Editing a nanobody against a limpet SAM domain protein

The target is a SAM domain-containing protein from the true limpets (Patellogastropoda), and the sequence shown may be just one domain of it.

Target sequence: MNTNVAKADRKANIPDCLYWSCEEVADWIEELGFSKYRDCFLNNFIDGKKLITVTSSALPNMGVSDFTHIKIITAAVRELLDIPLEDSLEFSCYRNPRLLYLQLKSKTGYTYDHMTYNAFKIQNARFLKP

Starting nanobody: QVQLQESGGGLVQPGGSLRLSCAASGSLSDFFNTGWYRQPPGKQREWVATITRSGDTIYADSVKGRFAISRDNAKNTVYLQMNDLKPEDTAVYYCNARRGSDTSWGQGTQVTVSS

Structure prediction before any mutation:
């Protein structure tokens, strides 16, 4: 866990939840009203970086099959990650550097763990301009 | 570091209604979830209802159709409207709110449903 990376990203308005542990994510799912899914999230190793992968197609594979619960959980994940309600419109029109960064941080590896949002933007500036 | 304060508890007869309030010292629009929990006498604290940042509401099965959670962002207050109260609803009611990794809790307000 890189506390320096987390501090830098907080200054860049990246949500704190990105750096939640599996236990903190599990606590959040309980507080949302879904204590029955706590072990589901723990057993699938869902930490803050993996939250973006918690989609309507992924949740059934994790053992969450109730469609109403899936709808609520996926909406709550979008709120935690501060992904706009019109994220498909944003994705289709322009490369969203924040969304691309969150997708990058969901990957496993030394390079991804040590990347900050500001470093990501600098290193990818040419590809983020239309 | 937000302070939460519940109010509106009291003694009520079965079938009665109460409205609980949870006033926040800071902006509730900064919180991801705001919710109500209750602790019945001699039992563990249990979840009652949650309102998300976008306004979606979620209820425990035991209170669905009887309780309604709502939020007034201008007043930084969350409400729990409790209708058709039953003796098993007797508890200390707590509000909570999560900002980032931190969850703030109020001190609680007593609700007693007794004939």
């Amino acid at each position: 866990m890189n506390t320096n990376v987390a501090k830098a990203d907080r200054k860049a308005n990246i949500p704190d939840c990105l750096y939640w542990s599996c236990e903190e994510v599990a606590d959040w799912i309980e507080e949302l009203g879904f204590s029955k899914y706590r072990d589901c999230f723990l057993n699938n190793f869902i930490d803050g970086k993996k939250l973006i992968t918690v989609t309507s197609s992924a949740l059934p594979n994790m053992g969450v099959s109730d469609f109403t619960h899936i709808k609520i959980i996926t909406a709550a994940v979008r709120e935690l990650l501060d992904i706009p309600l019109e994220d498909s419109l944003e994705f289709s029109c322009y490369r969203n550097p924040r969304l691309l960064y969150l997708q990058l941080k969901s990957k496993t590896g030394y390079t991804y763990d040590h990347m900050t949002y500001n470093a990501f933007k600098i290193q990818n500036a040419r590809f983020l301009k239309p | 570091q937000v302070q939460l304060q519940e109010s509106g508890g009291g003694l009520v007869q079965p079938g009665g209604s109460l409205r609980l309030s949870c006033a926040a010292s800071g902006s509730l629009s900064d919180f991801f979830n705001t919710g109500w929990y209750r602790q019945p006498p001699g039992k563990q604290r249990e979840w009652v209802a949650t309102i998300t940042r976008s306004g979606d509401t979620i209820y425990a099965d035991s209170v669905k159709g009887r309780f309604a959670i709502s939020r007034d962002n201008a007043k930084n207050t969350v409400y729990l409207q409790m209708n058709d109260l039953k003796p098993e609803d007797t508890a200390v009611y707590y509000c909570n709110a999560r900002r980032g990794s931190d969850t703030s809790w109020g001190q609680g307000t007593q609700v007693t449903v007794s004939s």

The site is mostly helical, with a few loop residues. At the start, nanobody F32 in CDR1 rests against target E79, framework W47 against target G33, and I58 in CDR2 against target I72, while R98 in CDR3 forms a salt bridge with target E31. Numbering runs sequentially along each chain and follows no antibody scheme.

All structures and binding effects here are computed, not measured, and may be mistaken. Each step edits the current lead, meaning the best nanobody so far.

Q: Step 1 combines T50V, S54L and R98Q. How does it compare with the start?

A: It scores far below. Nanobody T50 only grazes target L32 and S54 has no stable contact, whereas R98 pairs with target E31. The variant has no reliable placement on the target. Losing the positive charge is a plausible cause, though the edits are not separated.

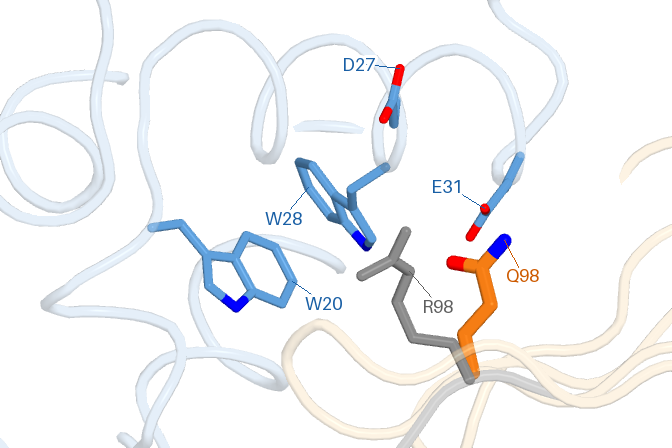
R98Q overlaid on the earlier pose, with the old side chain gray, the new one orange, and target W20, D27, W28 and E31 blue. Each close-up shows one of several predicted models, with close polar atoms joined by dashes; the text follows the consensus of the predictions, so the two can differ.

Q: What does I58Y do in step 2?

A: It brings a large predicted loss. Isoleucine sits against target I72, but with tyrosine the model finds no dependable pose. A long aromatic side chain may not fit here.

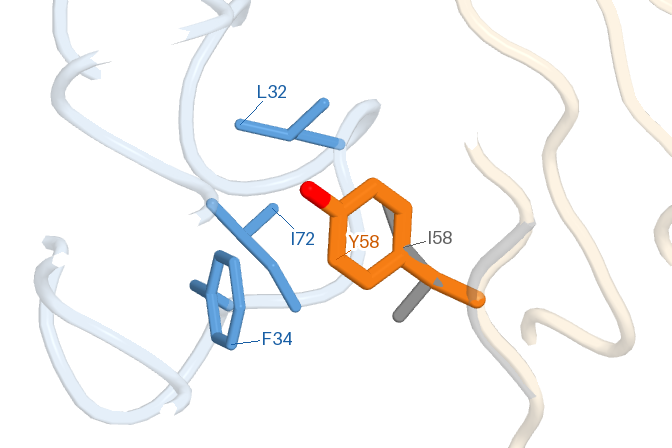
I58Y on the earlier pose, with target L32, F34 and I72.

Q: Step 3 makes S101G in CDR3. What follows?

A: Predicted affinity decreases. The serine has no lasting target contact, so the contacts do not explain why the pose becomes uncertain. Glycine might make the loop too flexible.

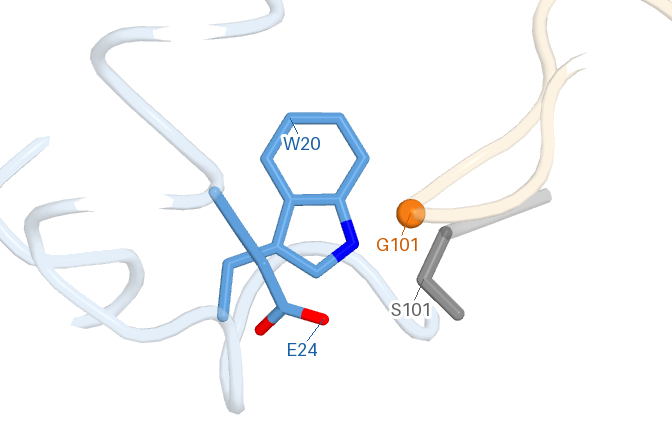
S101G on the earlier pose, with target W20 and E24.

Q: How does F32W fare in step 4?

A: It scores below the current lead. Phenylalanine lies against target E79, while the tryptophan variant cannot be placed with confidence. The larger ring may be hard to accommodate.

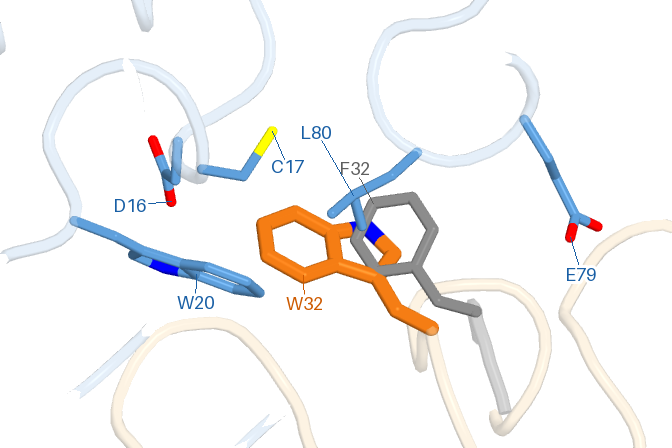
F32W with target D16, C17, W20, E79 and L80.

Q: And F32G, in step 5?

A: Predicted binding is about unchanged. Glycine gives up the contact with target E79, but nanobody R53 now leans on that residue and may compensate. The phenyl ring appears dispensable, and the starting design remains the current lead.

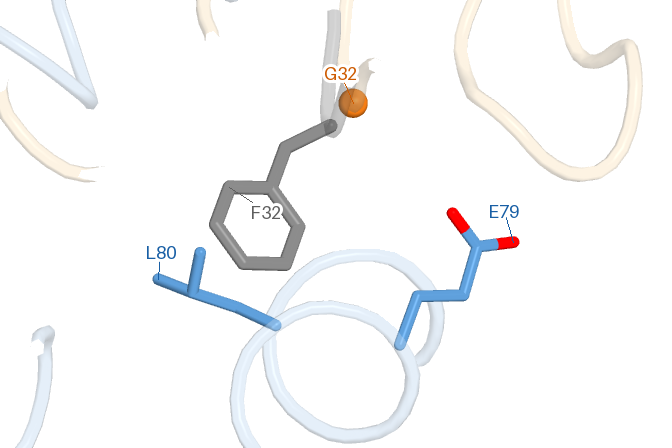
F32G with target E79 and L80.

Q: Step 6 pairs R53K with R98Y. What is the effect?

A: The predicted effect is strongly negative. Lysine keeps the charge of nanobody R53, which only brushes target E79, but tyrosine cannot replace the salt bridge to target E31. No clear pose emerges, and R98Y is the likelier, though unproven, cause.

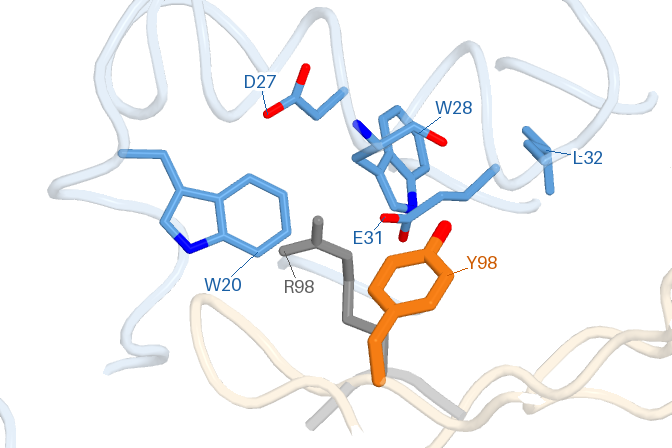
R98Y on the earlier pose, with target W20, W28 and E31.

Q: What comes of F32L, I58G and R98L in step 7?

A: The variant is much less likely to bind, by the model. The side chains touching target E79, I72 and E31 all change, and its placement is unresolved. Lost hydrophobic packing and lost charge could both contribute.

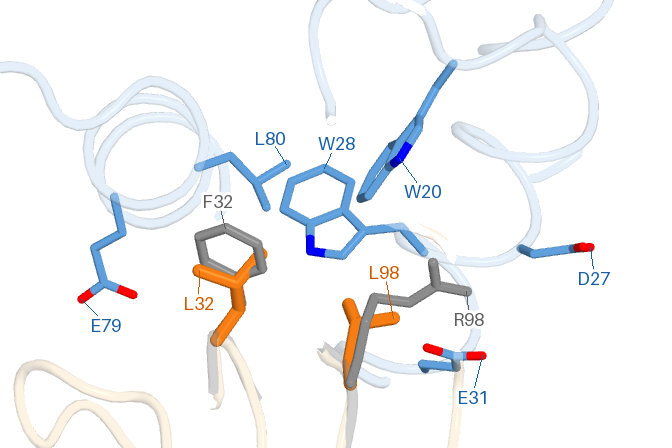
F32L and R98L on the earlier pose, with target W20, E31, E79 and L80.

Q: Step 8 makes F32Q. How does it score?

A: It scores above the starting design and becomes the current lead. Where phenylalanine meets target E79, glutamine lies against target L80, and nanobody S101 gains a hydrogen bond to target W20. A flexible polar side chain may suit this partly charged, partly hydrophobic spot better than a phenyl ring.

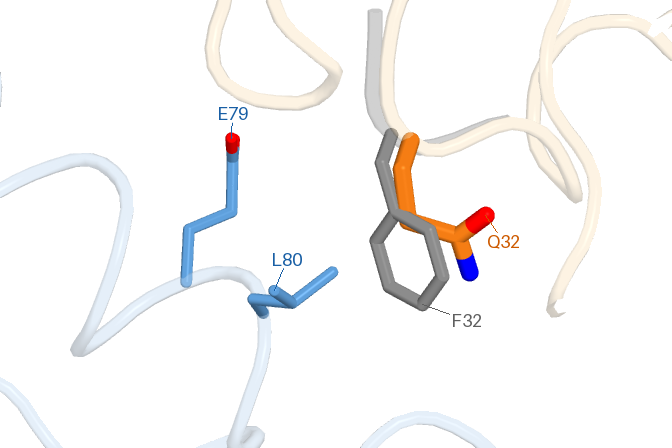
F32Q with target E79 and L80.

Q: With F32Q carried forward, what do R98N, G100E and S101N do in step 9?

A: Predicted affinity decreases sharply. In the current lead, R98 lies against target W20, W28 and E31 and keeps its salt bridge, G100 skims target D16 and W20, and S101 bonds to target W20. The variant has no trustworthy pose. Removing a positive charge and adding a negative one probably suits this acidic patch poorly.

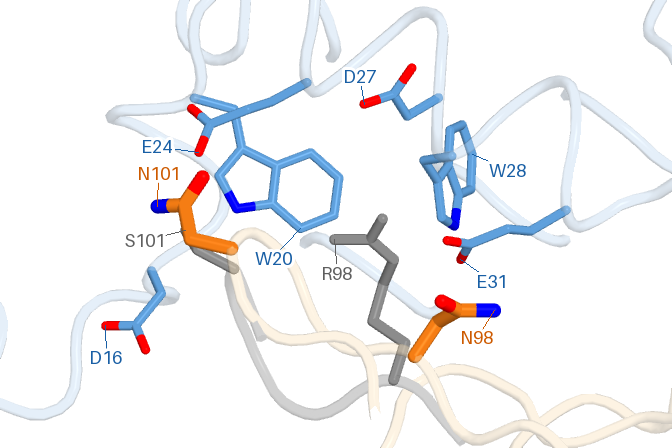
R98N and S101N on the earlier pose, with target D16, W20, E24 and E31.

Q: What about R98P alone, in step 10?

A: It gives a large predicted loss. Proline has neither arginine's charge for target E31 nor its reach toward target W20 and W28, and the pose is uncertain. This points to position 98 as important, although proline may also distort the backbone.

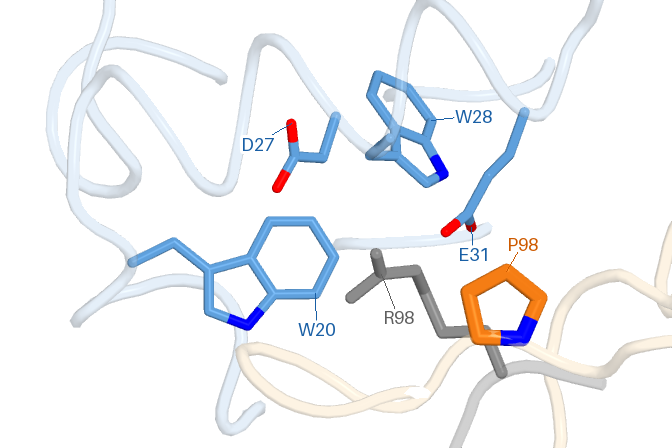
R98P on the earlier pose, with target W20, D27, W28 and E31.

Q: Step 11 makes T50S in CDR2. What happens?

A: It scores about level and is not kept. Both residues hydrogen-bond to the backbone of target E31, suggesting that their shared hydroxyl is enough. New contacts from the serine to target L32 and from nanobody T103 to target E31 bring no clear advantage.

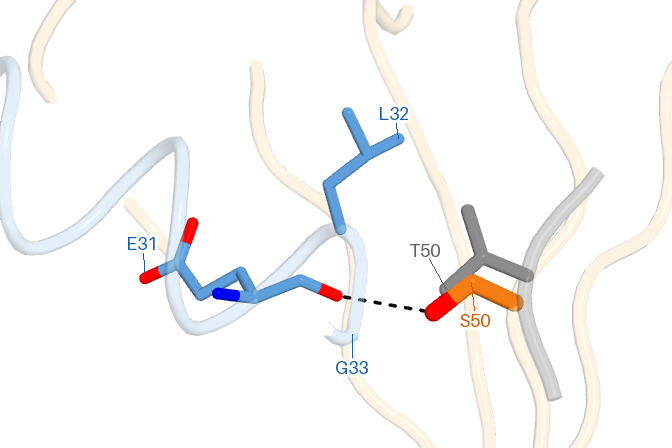
T50S with target E31, L32 and G33.

Q: How do S54R, I58L and R98K fare in step 12?

A: Together they score far below the current lead. There, S54 hydrogen-bonds to target E79, I58 touches target L32 and I72, and R98 spans target W20, W28 and E31. The variant cannot be positioned reliably. Keeping a positive charge at 98 is not enough in this combination, but any of the edits could be responsible.

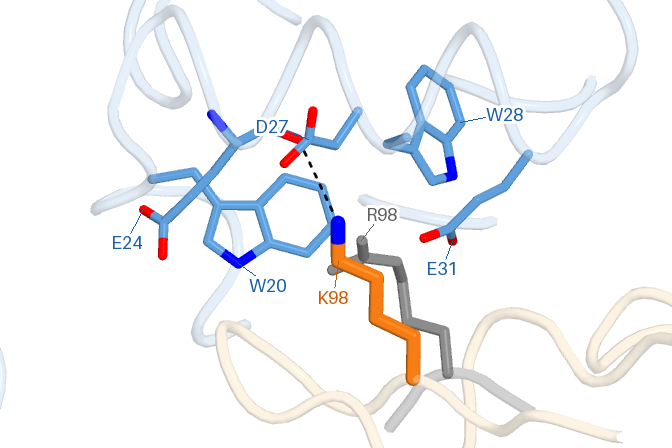
R98K with target W20, E24, D27, W28 and E31.

Q: Step 13 pairs N33L with D56Y. What is the effect?

A: The predicted effect is positive, and both edits join the current lead. In CDR1, N33 hardly reaches target W28, E31 and L32, whereas leucine nestles against them. In CDR2, D56 grazes target A75, whereas tyrosine rests on target I72. Covering these largely hydrophobic surfaces probably helps, though neither edit is tested alone.

Elsewhere, nanobody R98 gains a hydrogen bond to the backbone of target E24, S101 trades its bond to target W20 for contact with E24, and T103 meets target E31.

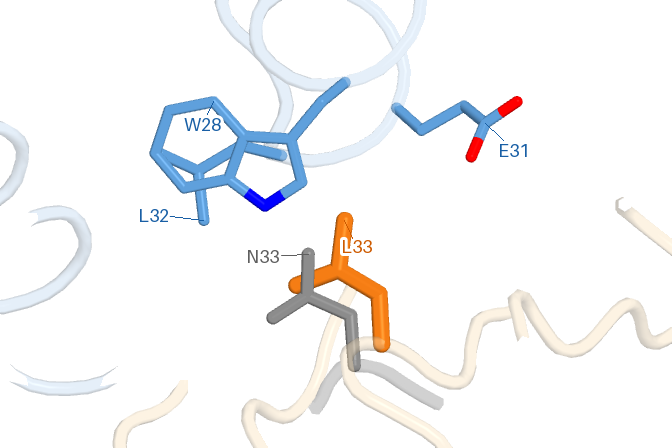
N33L with target W28, E31 and L32.

Q: What comes of R53L, I58V and T103K in step 14?

A: They give a predicted gain and are all carried forward. Nanobody L53 keeps its backbone hydrogen bond to target E79 and lies against that residue, giving up arginine's bond to the E79 backbone. V58 touches target G33, F34 and I72, where isoleucine touches L32 and I72. K103 replaces threonine's hydrogen bond to target E31 with a salt bridge.

Nanobody Q32 also gains contact with target E79 and Y56 with target A75, and S101 again bonds to target W20. Nanobody T52 loses a hydrogen bond to target E79, S54 its packing there, and R98 its bond to target E24. Charge pairing and a better fit may outweigh these losses, but no single edit can be credited.

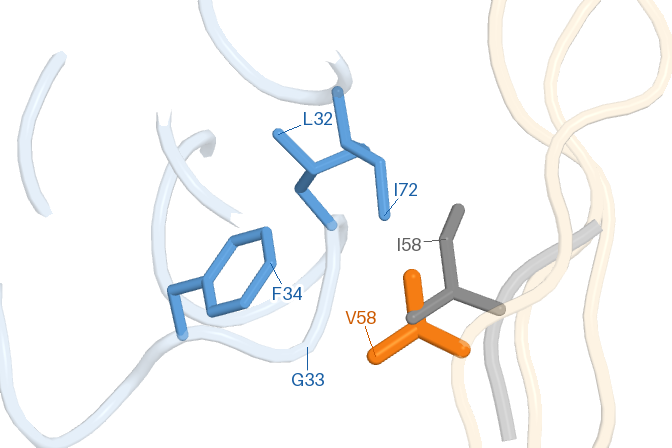
I58V with target L32, G33, F34 and I72.

Q: Step 15 makes Q32H. How does it score?

A: Predicted affinity holds about steady, so glutamine stays. Glutamine touches target E79 and L80, while histidine keeps the L80 contact and hydrogen-bonds to the E79 backbone. Either polar residue seems to suit the spot.

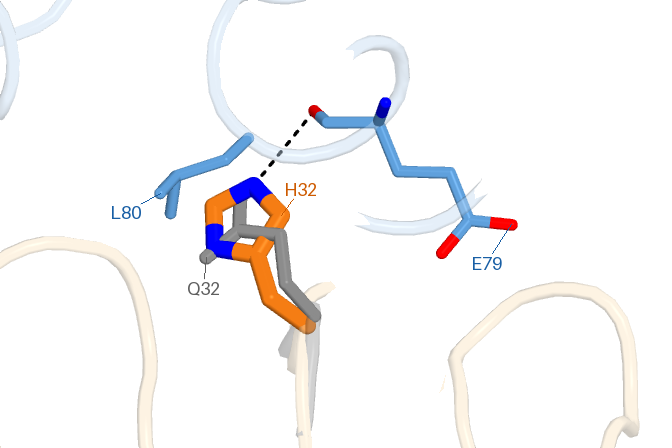
Q32H with target E79 and L80.

Q: What do T50H and R98H do in step 16?

A: They make binding far less likely, by the model. Nanobody T50 bonds to the backbone of target E31 and touches target L32, and R98 engages target W20 and E31, but the variant yields no convincing pose. Histidine may be too bulky at 50, and too short and too seldom charged at 98.

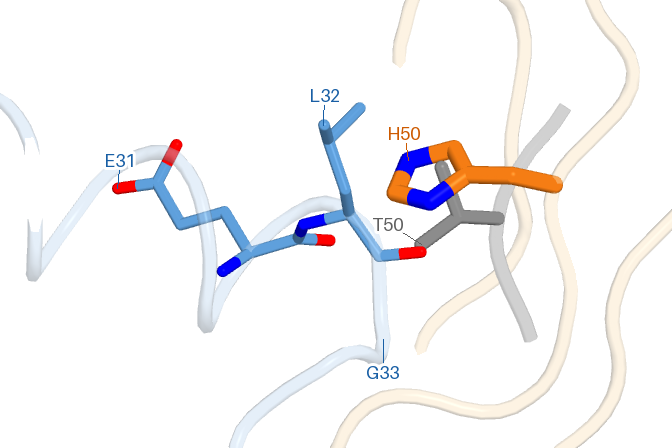
T50H with target E31, L32 and G33.

The best design is the lead from step 14, carrying F32Q, N33L, R53L, D56Y, I58V and T103K. It scores far above the start, and its interface is predicted with confidence.

Final sequence: QVQLQESGGGLVQPGGSLRLSCAASGSLSDFQLTGWYRQPPGKQREWVATITLSGYTVYADSVKGRFAISRDNAKNTVYLQMNDLKPEDTAVYYCNARRGSDKSWGQGTQVTVSS

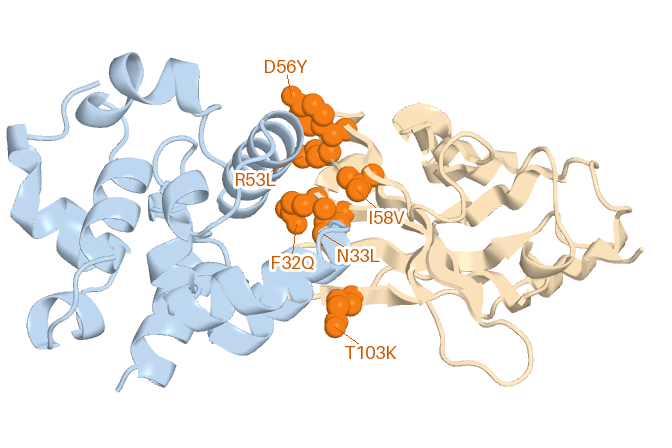
The final complex, with the target pale blue, the nanobody pale orange, and side chains that differ from the start as orange spheres.

The predictions favor positive charge around target E31, supplied by nanobody R98 and K103, with R98 and S101 also engaging target W20. They favor hydrophobic packing from nanobody L33 on target W28 and L32, Y56 on target K71, I72 and A75, and a compact V58 on target G33, F34 and I72, while framework W47 stays on target G33. Several of these choices are supported only in combination. Small hydroxyl residues fit at nanobody positions 50 and 54, bonding to target E31 and E79 respectively. Nanobody L53 also holds target E79, and glutamine or histidine at 32 suits target E79 and L80.

The predictions disfavor tyrosine at nanobody position 58, tryptophan at 32 and glycine at 101. They also argue against replacing R98: every variant without it shows a large predicted loss, although only proline is tested alone.